The target was a C2 domain-containing protein from Diversisporales.

Target sequence: MTRGILSVHVVEGKNLRDLDDVGQGDPYCEVWIDSPKHKSHTDARNGTTTPVWDKMFHYNVNGQPELHIRIMDDDVFTDEVVGCATIPLDYVYKHNYKDFWVDLPDHRGRNNGKIHLVLEFNPKH

Starting nanobody, numbered sequentially along the chain: QVQLQESGGGLVQPGGSLRLSCAASGSISRFAFMGWYRQPPGKQREWVATIFDDGTTDYADSVKGRFAISRDNAKNTVYLQMNDLKPEDTAVYYCNALWGSEFSWGQGTQVTVSS

Structure prediction before any mutation:
């Protein structure tokens, strides 16, 4: 069992798919561990495929197997999914730290980009 | 890799209905999404429908209003209810899922809509 604090730094994205040919999308991230009813999110970044969010989230964890992440495009009526992934947490539970880019496949088989995540696990004894 | 197995395909008359199933070898609540693609005869595989890990859905325009995707986490199964079927819906239907950043695909199930 791994118990402690998981810190999730959502740093930036690159090569995000252009969702709106009239203009660039307004991307933001959603992040959760236990339930999609309790998502954390960044602010949206206007009109860019290379957003910098620089947002830190902290979660109490007790061995949860993965982190869920989604990139959304902020829209007036219905936000659209740009890309998503699940991140296995076994590495960061073992090594306490991971700094990486993660691919964000689009569900419709279109182009996808990446996000830069930094994960840190601070175990409790 | 998660293993996916489709079932429920068959021959159906135009205007008819079928329900496809996709059973997963592991817990589907851990996937970022599951969905359906189809490959019509002599054509490239095309996206049909997706259900995300939060239960929201998305559909290709050609099937919107006629097809409905759903999931049963207890059975580790995703369904595609296909109504008002047309000859152009004839295809091999493939289930897919995203685990981590990698796709898993099923073997496919044939749907034929013909009089």
């Amino acid at each position: 069992m791994t118990r402690g604090i998981l810190s999730v730094h959502v740093v930036e994205g690159k090569n995000l798919r252009d969702l709106d040919d009239v203009g660039q999308g307004d991307p933001y991230c959603e992040v959760w561990i236990d339930s999609p009813k309790h998502k954390s999110h960044t602010d949206a970044r206007n009109g860019t495929t290379t957003p910098v969010w620089d947002k830190m989230f902290h979660y109490n964890v007790n061995g949860q197997p993965e982190l869920h992440i989604r990139i959304m495009d902020d829209d007036v009526f219905t936000d659209e999914v740009v890309g998503c992934a699940t991140i296995p947490l076994d590495y960061v539970y073992k090594h306490n730290y991971k700094d990486f880019w993660v691919d964000l496949p689009d569900h419709r088989g279109r182009n996808n980009g990446k996000i830069h995540l930094v994960l840190e696990f601070n175990p409790k004894h | 890799q998660v293993q996916l197995q489709e079932s429920g395909g068959g021959l159906v008359q135009p205007g008819g209905s079928l329900r496809l199933s996709c059973a997963a070898s592991g817990s589907i609540s851990r996937f970022a999404f599951m969905g359906w693609y189809r490959q019509p005869p002599g054509k490239q595989r095309e996206w049909v429908a997706t259900i995300f890990d939060d239960g929201t859905t998305d559909y290709a325009d050609s099937v919107k209003g006629r097809f409905a995707i759903s999931r049963d986490n207890a059975k580790n199964t995703v369904y595609l209810q296909m109504n008002d079927l047309k000859p152009e819906d004839t295809a091999v239907y493939y289930c897919n899922a995203l685990w981590g950043s990698e796709f898993s695909w099923g073997q496919g199930t044939q749907v034929t809509v013909s009089s």

All structures and binding outcomes described here were computed, and none was measured.

Round 1 combined D53I+D54Y+L98I, which the prediction indicated would severely compromise binding. In the parent sequence, Asp53 of CDR2 lay against the target's Trp32 and hydrogen-bonded to its His68. Neighbouring Asp54 touched target Pro36 and formed salt bridges with Lys39 and Arg70, while Leu98 of CDR3 rested on target Pro105. The variant could not be placed reliably on the target. Losing both CDR2 carboxylates beside basic residues may have mattered, but no single mutation could be blamed. The parent sequence was retained.

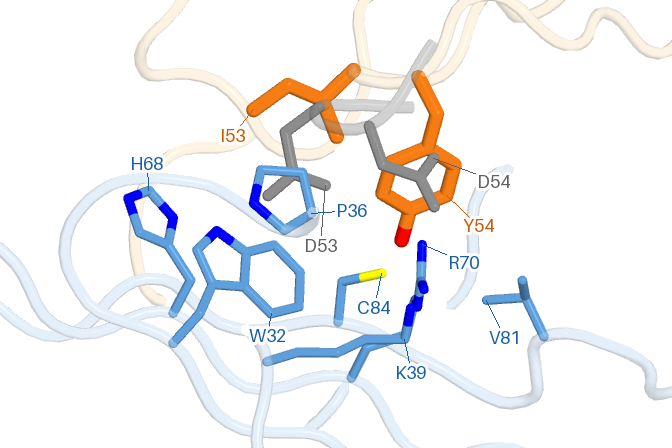
D54Y and D53I near target Trp32, Pro36, Lys39, His68 and Arg70, with old side chains in gray, new ones in orange and target residues in blue. These views use one predicted model apiece and draw its polar contacts as dashes; the text follows the consensus of the predictions, so the two can differ.

In round 2, predicted affinity for the D53Y variant went down sharply. A large aromatic ring replaced the short side chain that had fitted against target Trp32 and His68, and no dependable binding arrangement emerged. There were thus no new contacts to examine, but a plausible reading was that this spot on the target's strands had too little room for tyrosine. The mutation was dropped.

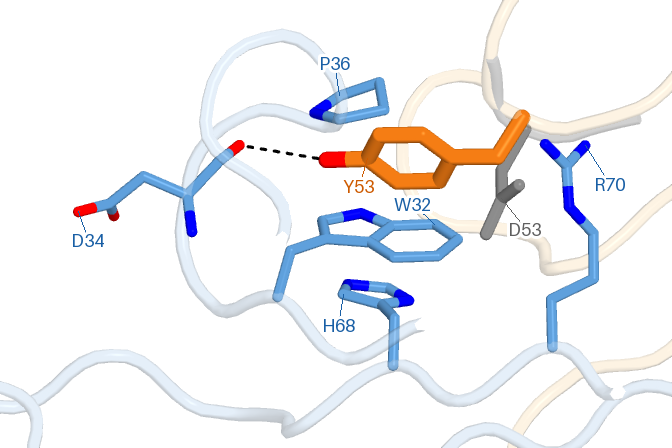
D53Y with target Trp32, Pro36, His68 and Arg70.

The T50S change in round 3 seemed to do nothing to predicted binding. Thr50, in CDR2, touched His107 in a target loop, and serine did the same. Serine keeps threonine's hydroxyl and lacks only its methyl group, so that methyl apparently contributed little. With nothing gained, Thr50 stayed.

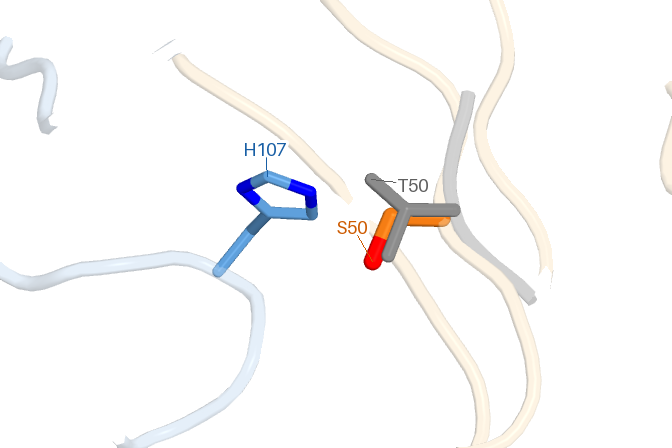
T50S beside target His107.

Round 4 tested F52R, which performed worse against the modelled target than the parent sequence. Phe52 of CDR2 had spanned target Val81, Cys84 and His107, a largely nonpolar patch well suited to a flat ring. Arginine gave up that packing and hydrogen-bonded to the backbone of His107, and the nanobody settled in a different orientation. A flexible, charged side chain was probably a poor substitute for the ring that held these residues together. Phe52 was kept.

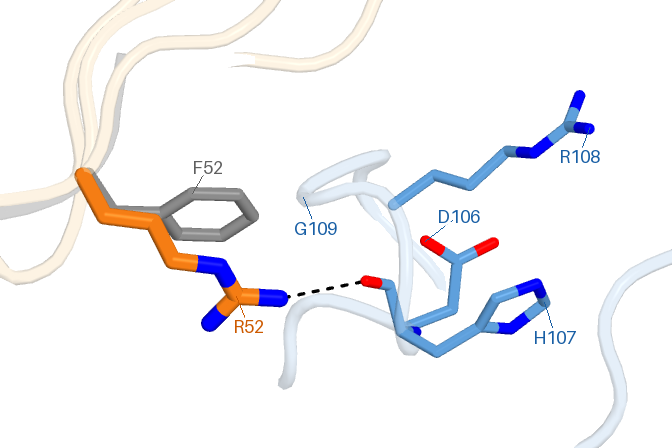
F52R near target Asp106, His107, Arg108 and Gly109, with the old binder laid onto the new pose.

For round 5, the F33L variant was built from the parent sequence and was predicted to be the stronger binder. Phe33 of CDR1 had contacted target Cys84 and His107, and leucine reached both as well. The only addition was elsewhere, as the binder's Asp54 now packed against target Lys39. Leucine is hydrophobic but smaller than phenylalanine, and it may have let the neighbouring loops sit more comfortably, although the contacts gave little direct explanation. This variant became the parent sequence.

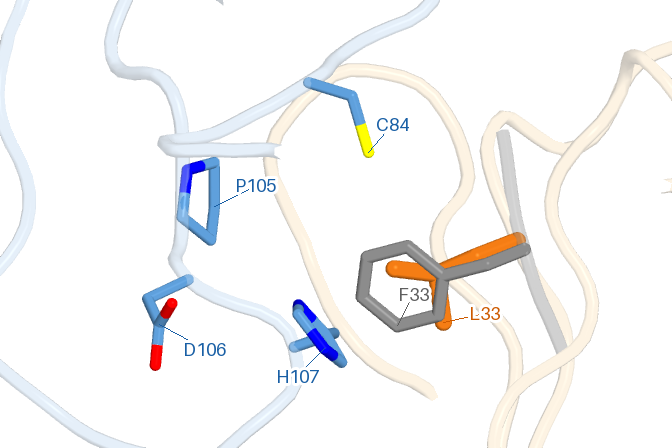
F33L among target Cys84, Pro105, Asp106 and His107.

Round 6 introduced S101V, and the calculation suggested that binding would be improved. Ser101 of CDR3 had touched target Asp103 and hydrogen-bonded to its backbone, whereas valine leaned on target Pro105. The binder's Arg30 gained contact with target Pro65 but lost a backbone hydrogen bond to Thr86. Binder Leu33 also drew away from Cys84, and binder Asp53 no longer packed on His68, though their hydrogen bond remained. These mixed changes did not clearly account for the gain. One possibility was that a side chain branched at its beta carbon, which tends to favor an extended backbone, steadied this part of CDR3. S101V was carried forward.

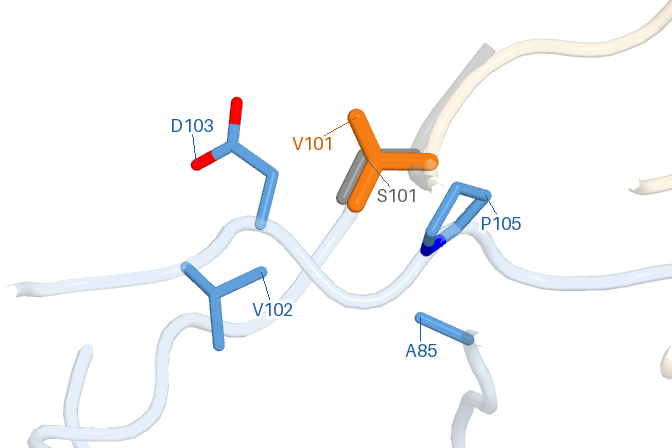
S101V with target Ala85, Val102, Asp103 and Pro105.

In round 7, predicted affinity for the V101T variant stayed about the same. Threonine has nearly the shape of valine, with a hydroxyl in place of a methyl. It gave up the packing against target Pro105 and only grazed that residue and nearby Ala85, Thr86, Val102 and Asp103. Since this cost little, the branched shape common to both side chains may have mattered more than hydrophobic contact. Val101 remained in the parent sequence.

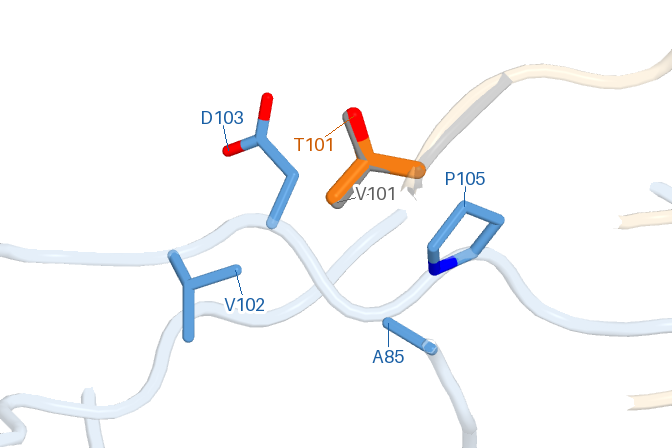
V101T with target Ala85, Val102, Asp103 and Pro105.

The F52L change in round 8 seemed to hurt predicted binding badly. Leucine still reached target Val81 but lost Cys84 and His107, and the contacts along the His107 loop were rearranged. The binder's framework Tyr37 exchanged its hydrogen bonds to the backbone of His107 and Gly109 for a bond to the backbone of Arg108, and framework Trp47 lost its hold on His107. Binder Thr50 and Asp58 made new contacts with His107, which evidently did not compensate. Hydrophobicity alone appeared insufficient at position 52, where the breadth of the ring probably helped to seat the target loop. The mutation was discarded.

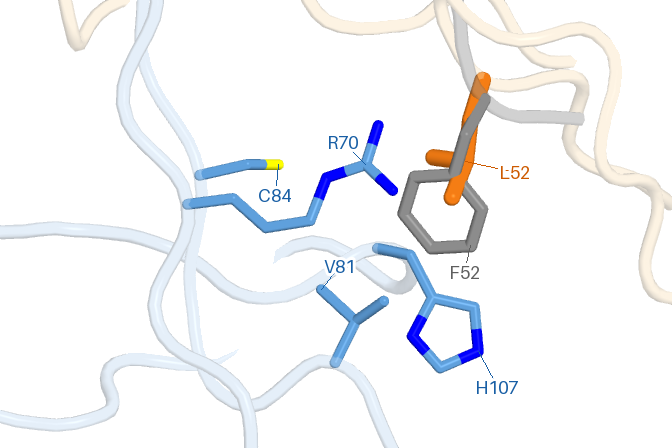
F52L near target Arg70, Val81, Cys84 and His107.

Round 9 tested W99Y, whose computed binding was on a par with that of the parent sequence. Trp99 of CDR3 lay against target Glu66. Tyrosine preserved that contact and added a hydrogen bond to the same residue, a natural pairing for a phenolic hydroxyl and a glutamate. The new bond may have been offset by the smaller ring or by the cost of displacing water. Trp99 was left in place.

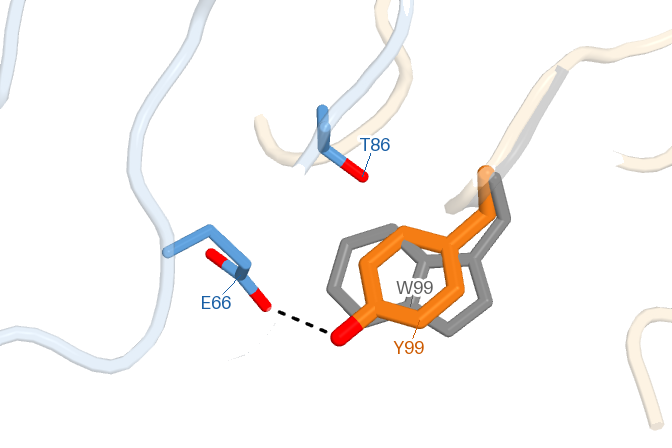
W99Y beside target Glu66 and Thr86.

The D53Y+D58T+F103T variant of round 10, built from the parent sequence, was expected to be much the weaker binder. Before mutation, the binder's Asp53 contacted target Trp32 and His68, its Asp58 hydrogen-bonded to His107 and formed a salt bridge with Arg108, and its Phe103 rested on Pro105. The variant yielded no trustworthy complex. The threonines removed a complementary charge and an aromatic surface, but D53Y had been similarly damaging alone in round 2, so their own effects could not be judged. None of these mutations was adopted.

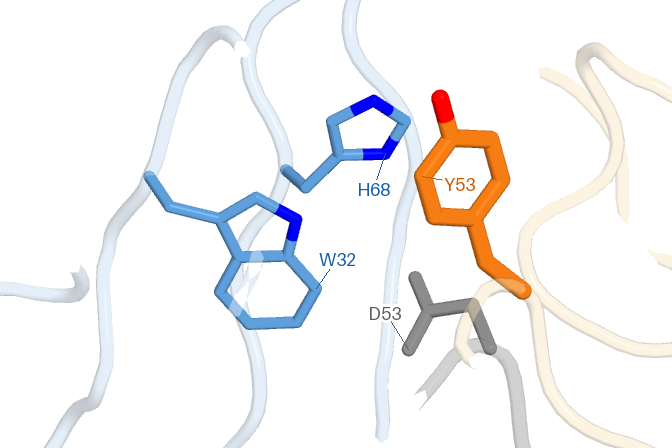
D53Y beside target Trp32 and His68.

Round 11 made the reversion L33F, which according to the model would greatly compromise binding. Leu33 in the current parent sequence touched only target His107, while phenylalanine reached Cys84 and Asp106 too. At the same time, the binder's Leu98 lost contact with Cys84, and its Gly100 lost a backbone-to-backbone hydrogen bond with target Thr86. The larger ring seemed to gain its contacts by crowding CDR3 away from the target strand. This agreed with round 5 and showed that a side chain could touch more of the target while harming the modelled interface as a whole. Leu33 stayed.

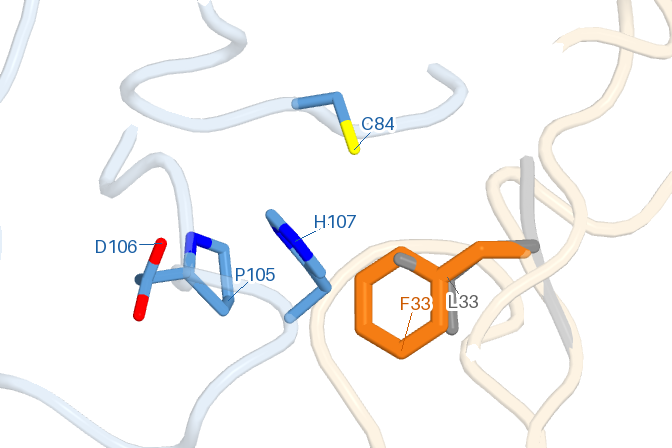
L33F among target Cys84, Pro105, Asp106 and His107.

In round 12, predicted affinity for the L98I variant went down. Leu98 had bridged target Cys84 and Pro105, but isoleucine held only Pro105. The binder's Leu33 picked up contact with Cys84, while its Arg30 lost Pro65. Leucine and isoleucine are equal in size, so the likely cause was shape: branching closer to the backbone seemed to leave isoleucine unable to span both target residues. Leu98 was retained.

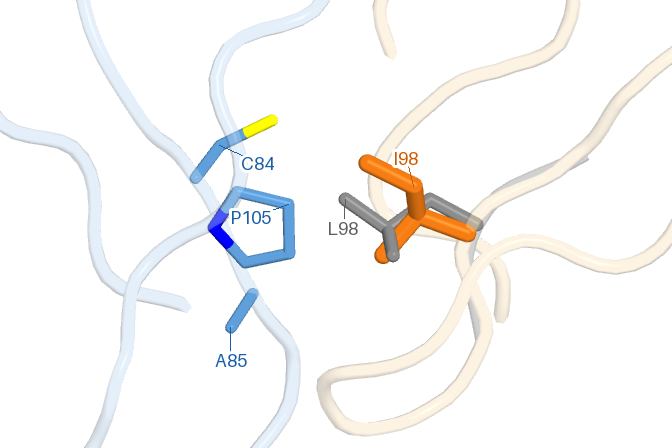
L98I with target Cys84, Ala85 and Pro105.

The D53F change in round 13 seemed to hurt considerably in the prediction. Phenylalanine lay against target Trp32, Pro36 and His68, which might have looked like an attractive cluster of rings. It could not keep aspartate's hydrogen bond to His68, however, and the binder's Gly100, over in CDR3, lost a backbone hydrogen bond to Thr86. Together with the tyrosine result, this suggested that a bulky residue at position 53 pushed other parts of the nanobody out of place. The parent sequence was unchanged.

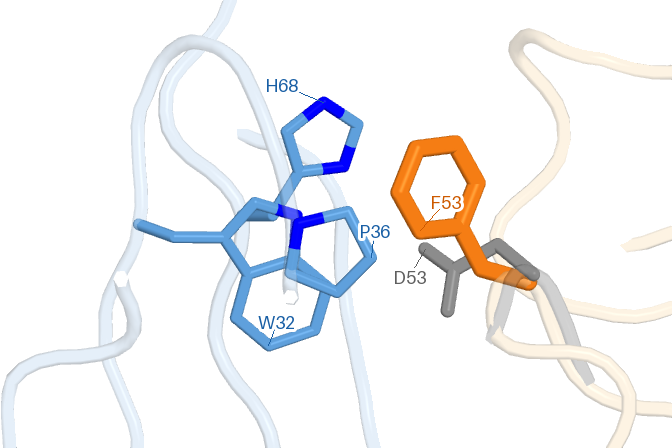
D53F against target Trp32, Pro36 and His68.

Round 14 combined A32L+F52Y+D54E, and this form was computed to perform far worse than the parent sequence. The binder's Ala32 had sat against target Cys84, its Phe52 had covered Val81, Cys84 and His107, and its Asp54 had paired with Lys39 and Arg70. No convincing placement was found for the variant. Each mutation enlarged a side chain already in contact with the target, so crowding was a reasonable guess, though the effects could not be separated. The combination was set aside.

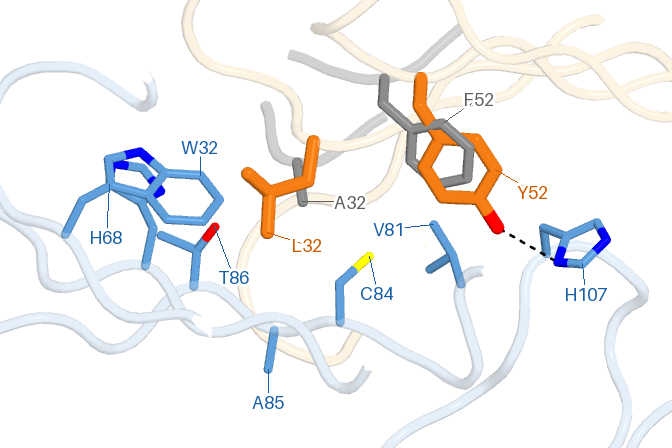
A32L and F52Y near target Val81, Cys84, Ala85, Thr86 and His107.

For round 15, L33K+F52H+D54S was built from the parent sequence and was predicted to be the weaker binder by a wide margin. Binder Leu33 and Phe52, which both met target His107, became charged or polar, and serine removed the charge that binder Asp54 had offered to Lys39 and Arg70. The position of this variant on the target was again too uncertain to interpret. Disturbing nonpolar packing and salt bridges together could explain the result, without singling out any mutation. The parent sequence stood.

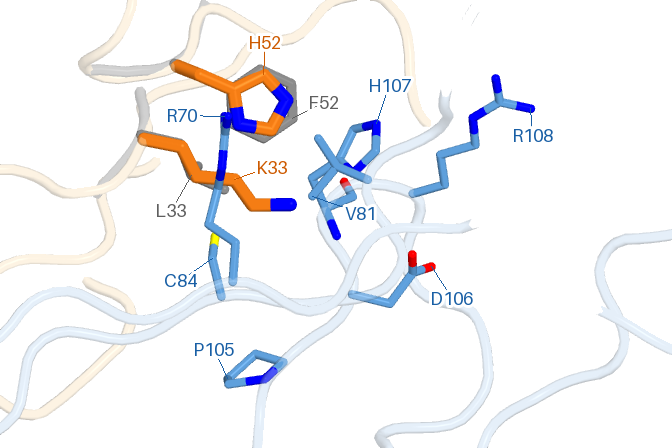
F52H and L33K near target Val81, Cys84, Pro105 and His107, with the variant laid onto the earlier design's pose.

Round 16 tested D54E alone, and the model indicated that binding would be heavily compromised. Glutamate kept the contact with target Pro36 and the salt bridge to Arg70, but lost the bridge to Lys39. The binder's Asp53 also parted from Trp32 and His68, and its Arg30 from Pro65. Because the charge was unchanged, the extra methylene was the likely problem, moving the carboxylate from where it could serve both basic residues and shifting its neighbour. Asp54 was kept.

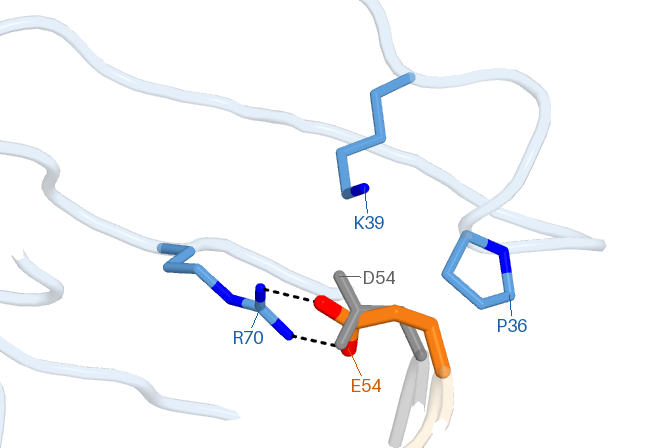
D54E with target Pro36, Lys39 and Arg70.

In round 17, predicted affinity for the D53A+W99Y+V101T variant went up. Ala53 gave up aspartate's packing on target Trp32 and its hydrogen bond to His68, and only brushed these residues and Pro36. As in the single variants, Tyr99 touched and hydrogen-bonded to target Glu66, and Thr101 made only glancing contact around Pro105. The binder's Leu33 regained Cys84. W99Y and V101T had each been roughly neutral, which hinted at a benefit from the smaller residue at position 53, but D53A was never tested alone and the mutations may have acted together. The hydrogen bond to His68 was at least dispensable in this setting. All three mutations were carried forward.

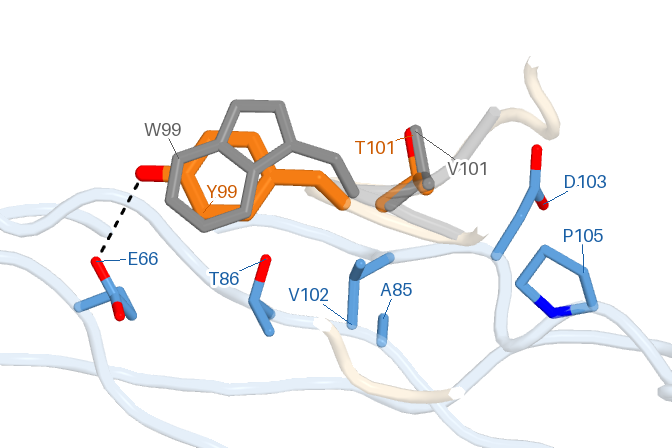
V101T and W99Y with target Glu66, Ala85, Thr86, Val102, Asp103 and Pro105.

The round 17 variant was the best design overall. It differed from the starting nanobody by F33L+D53A+W99Y+S101T, was predicted to bind far better, and had a confidently modelled interface.

Final sequence: QVQLQESGGGLVQPGGSLRLSCAASGSISRFALMGWYRQPPGKQREWVATIFADGTTDYADSVKGRFAISRDNAKNTVYLQMNDLKPEDTAVYYCNALYGTEFSWGQGTQVTVSS

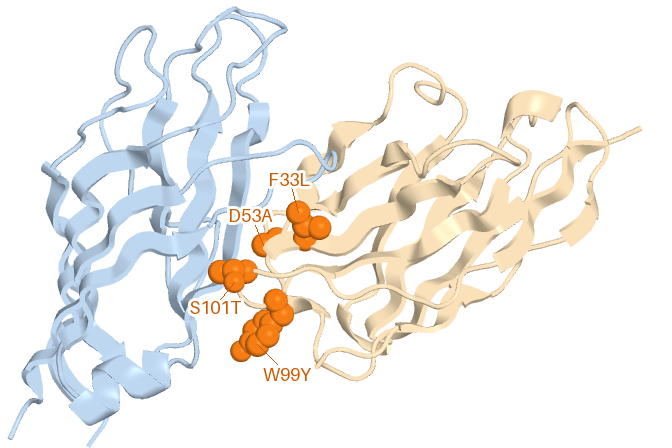
The whole final complex, with the target in pale blue, the binder in pale orange and side chains that differ from the start as orange spheres.

Taken together, the predictions favored a closely fitted nonpolar core over the target's Val81, Cys84, Pro105 and His107. On the binder, this meant phenylalanine at position 52, leucine in preference to phenylalanine at 33, and leucine in preference to isoleucine at 98. Binder Ala32, Trp47, Thr50 and Phe103 surrounded that core, with serine tolerated at 50. Among the polar contacts, the models favored aspartate at binder position 54, apparently the right length to reach both target Lys39 and Arg70. The best design also kept hydrogen bonds from binder Tyr37 and Asp58 to the His107 loop and from Gly100 to Thr86, along with the salt bridge from Arg30 to Glu66, although none of these was tested in isolation.

Elsewhere, the predictions favored a small residue at binder position 53 and a beta-branched one, valine or threonine, at 101, while either tryptophan or tyrosine served at 99. They argued against aromatic bulk at 33 or 53, replacing the ring at 52 with leucine or arginine, and lengthening the acid at 54. Added local contacts were of little predicted value when they came at the expense of CDR3's backbone hydrogen bonds to target Thr86.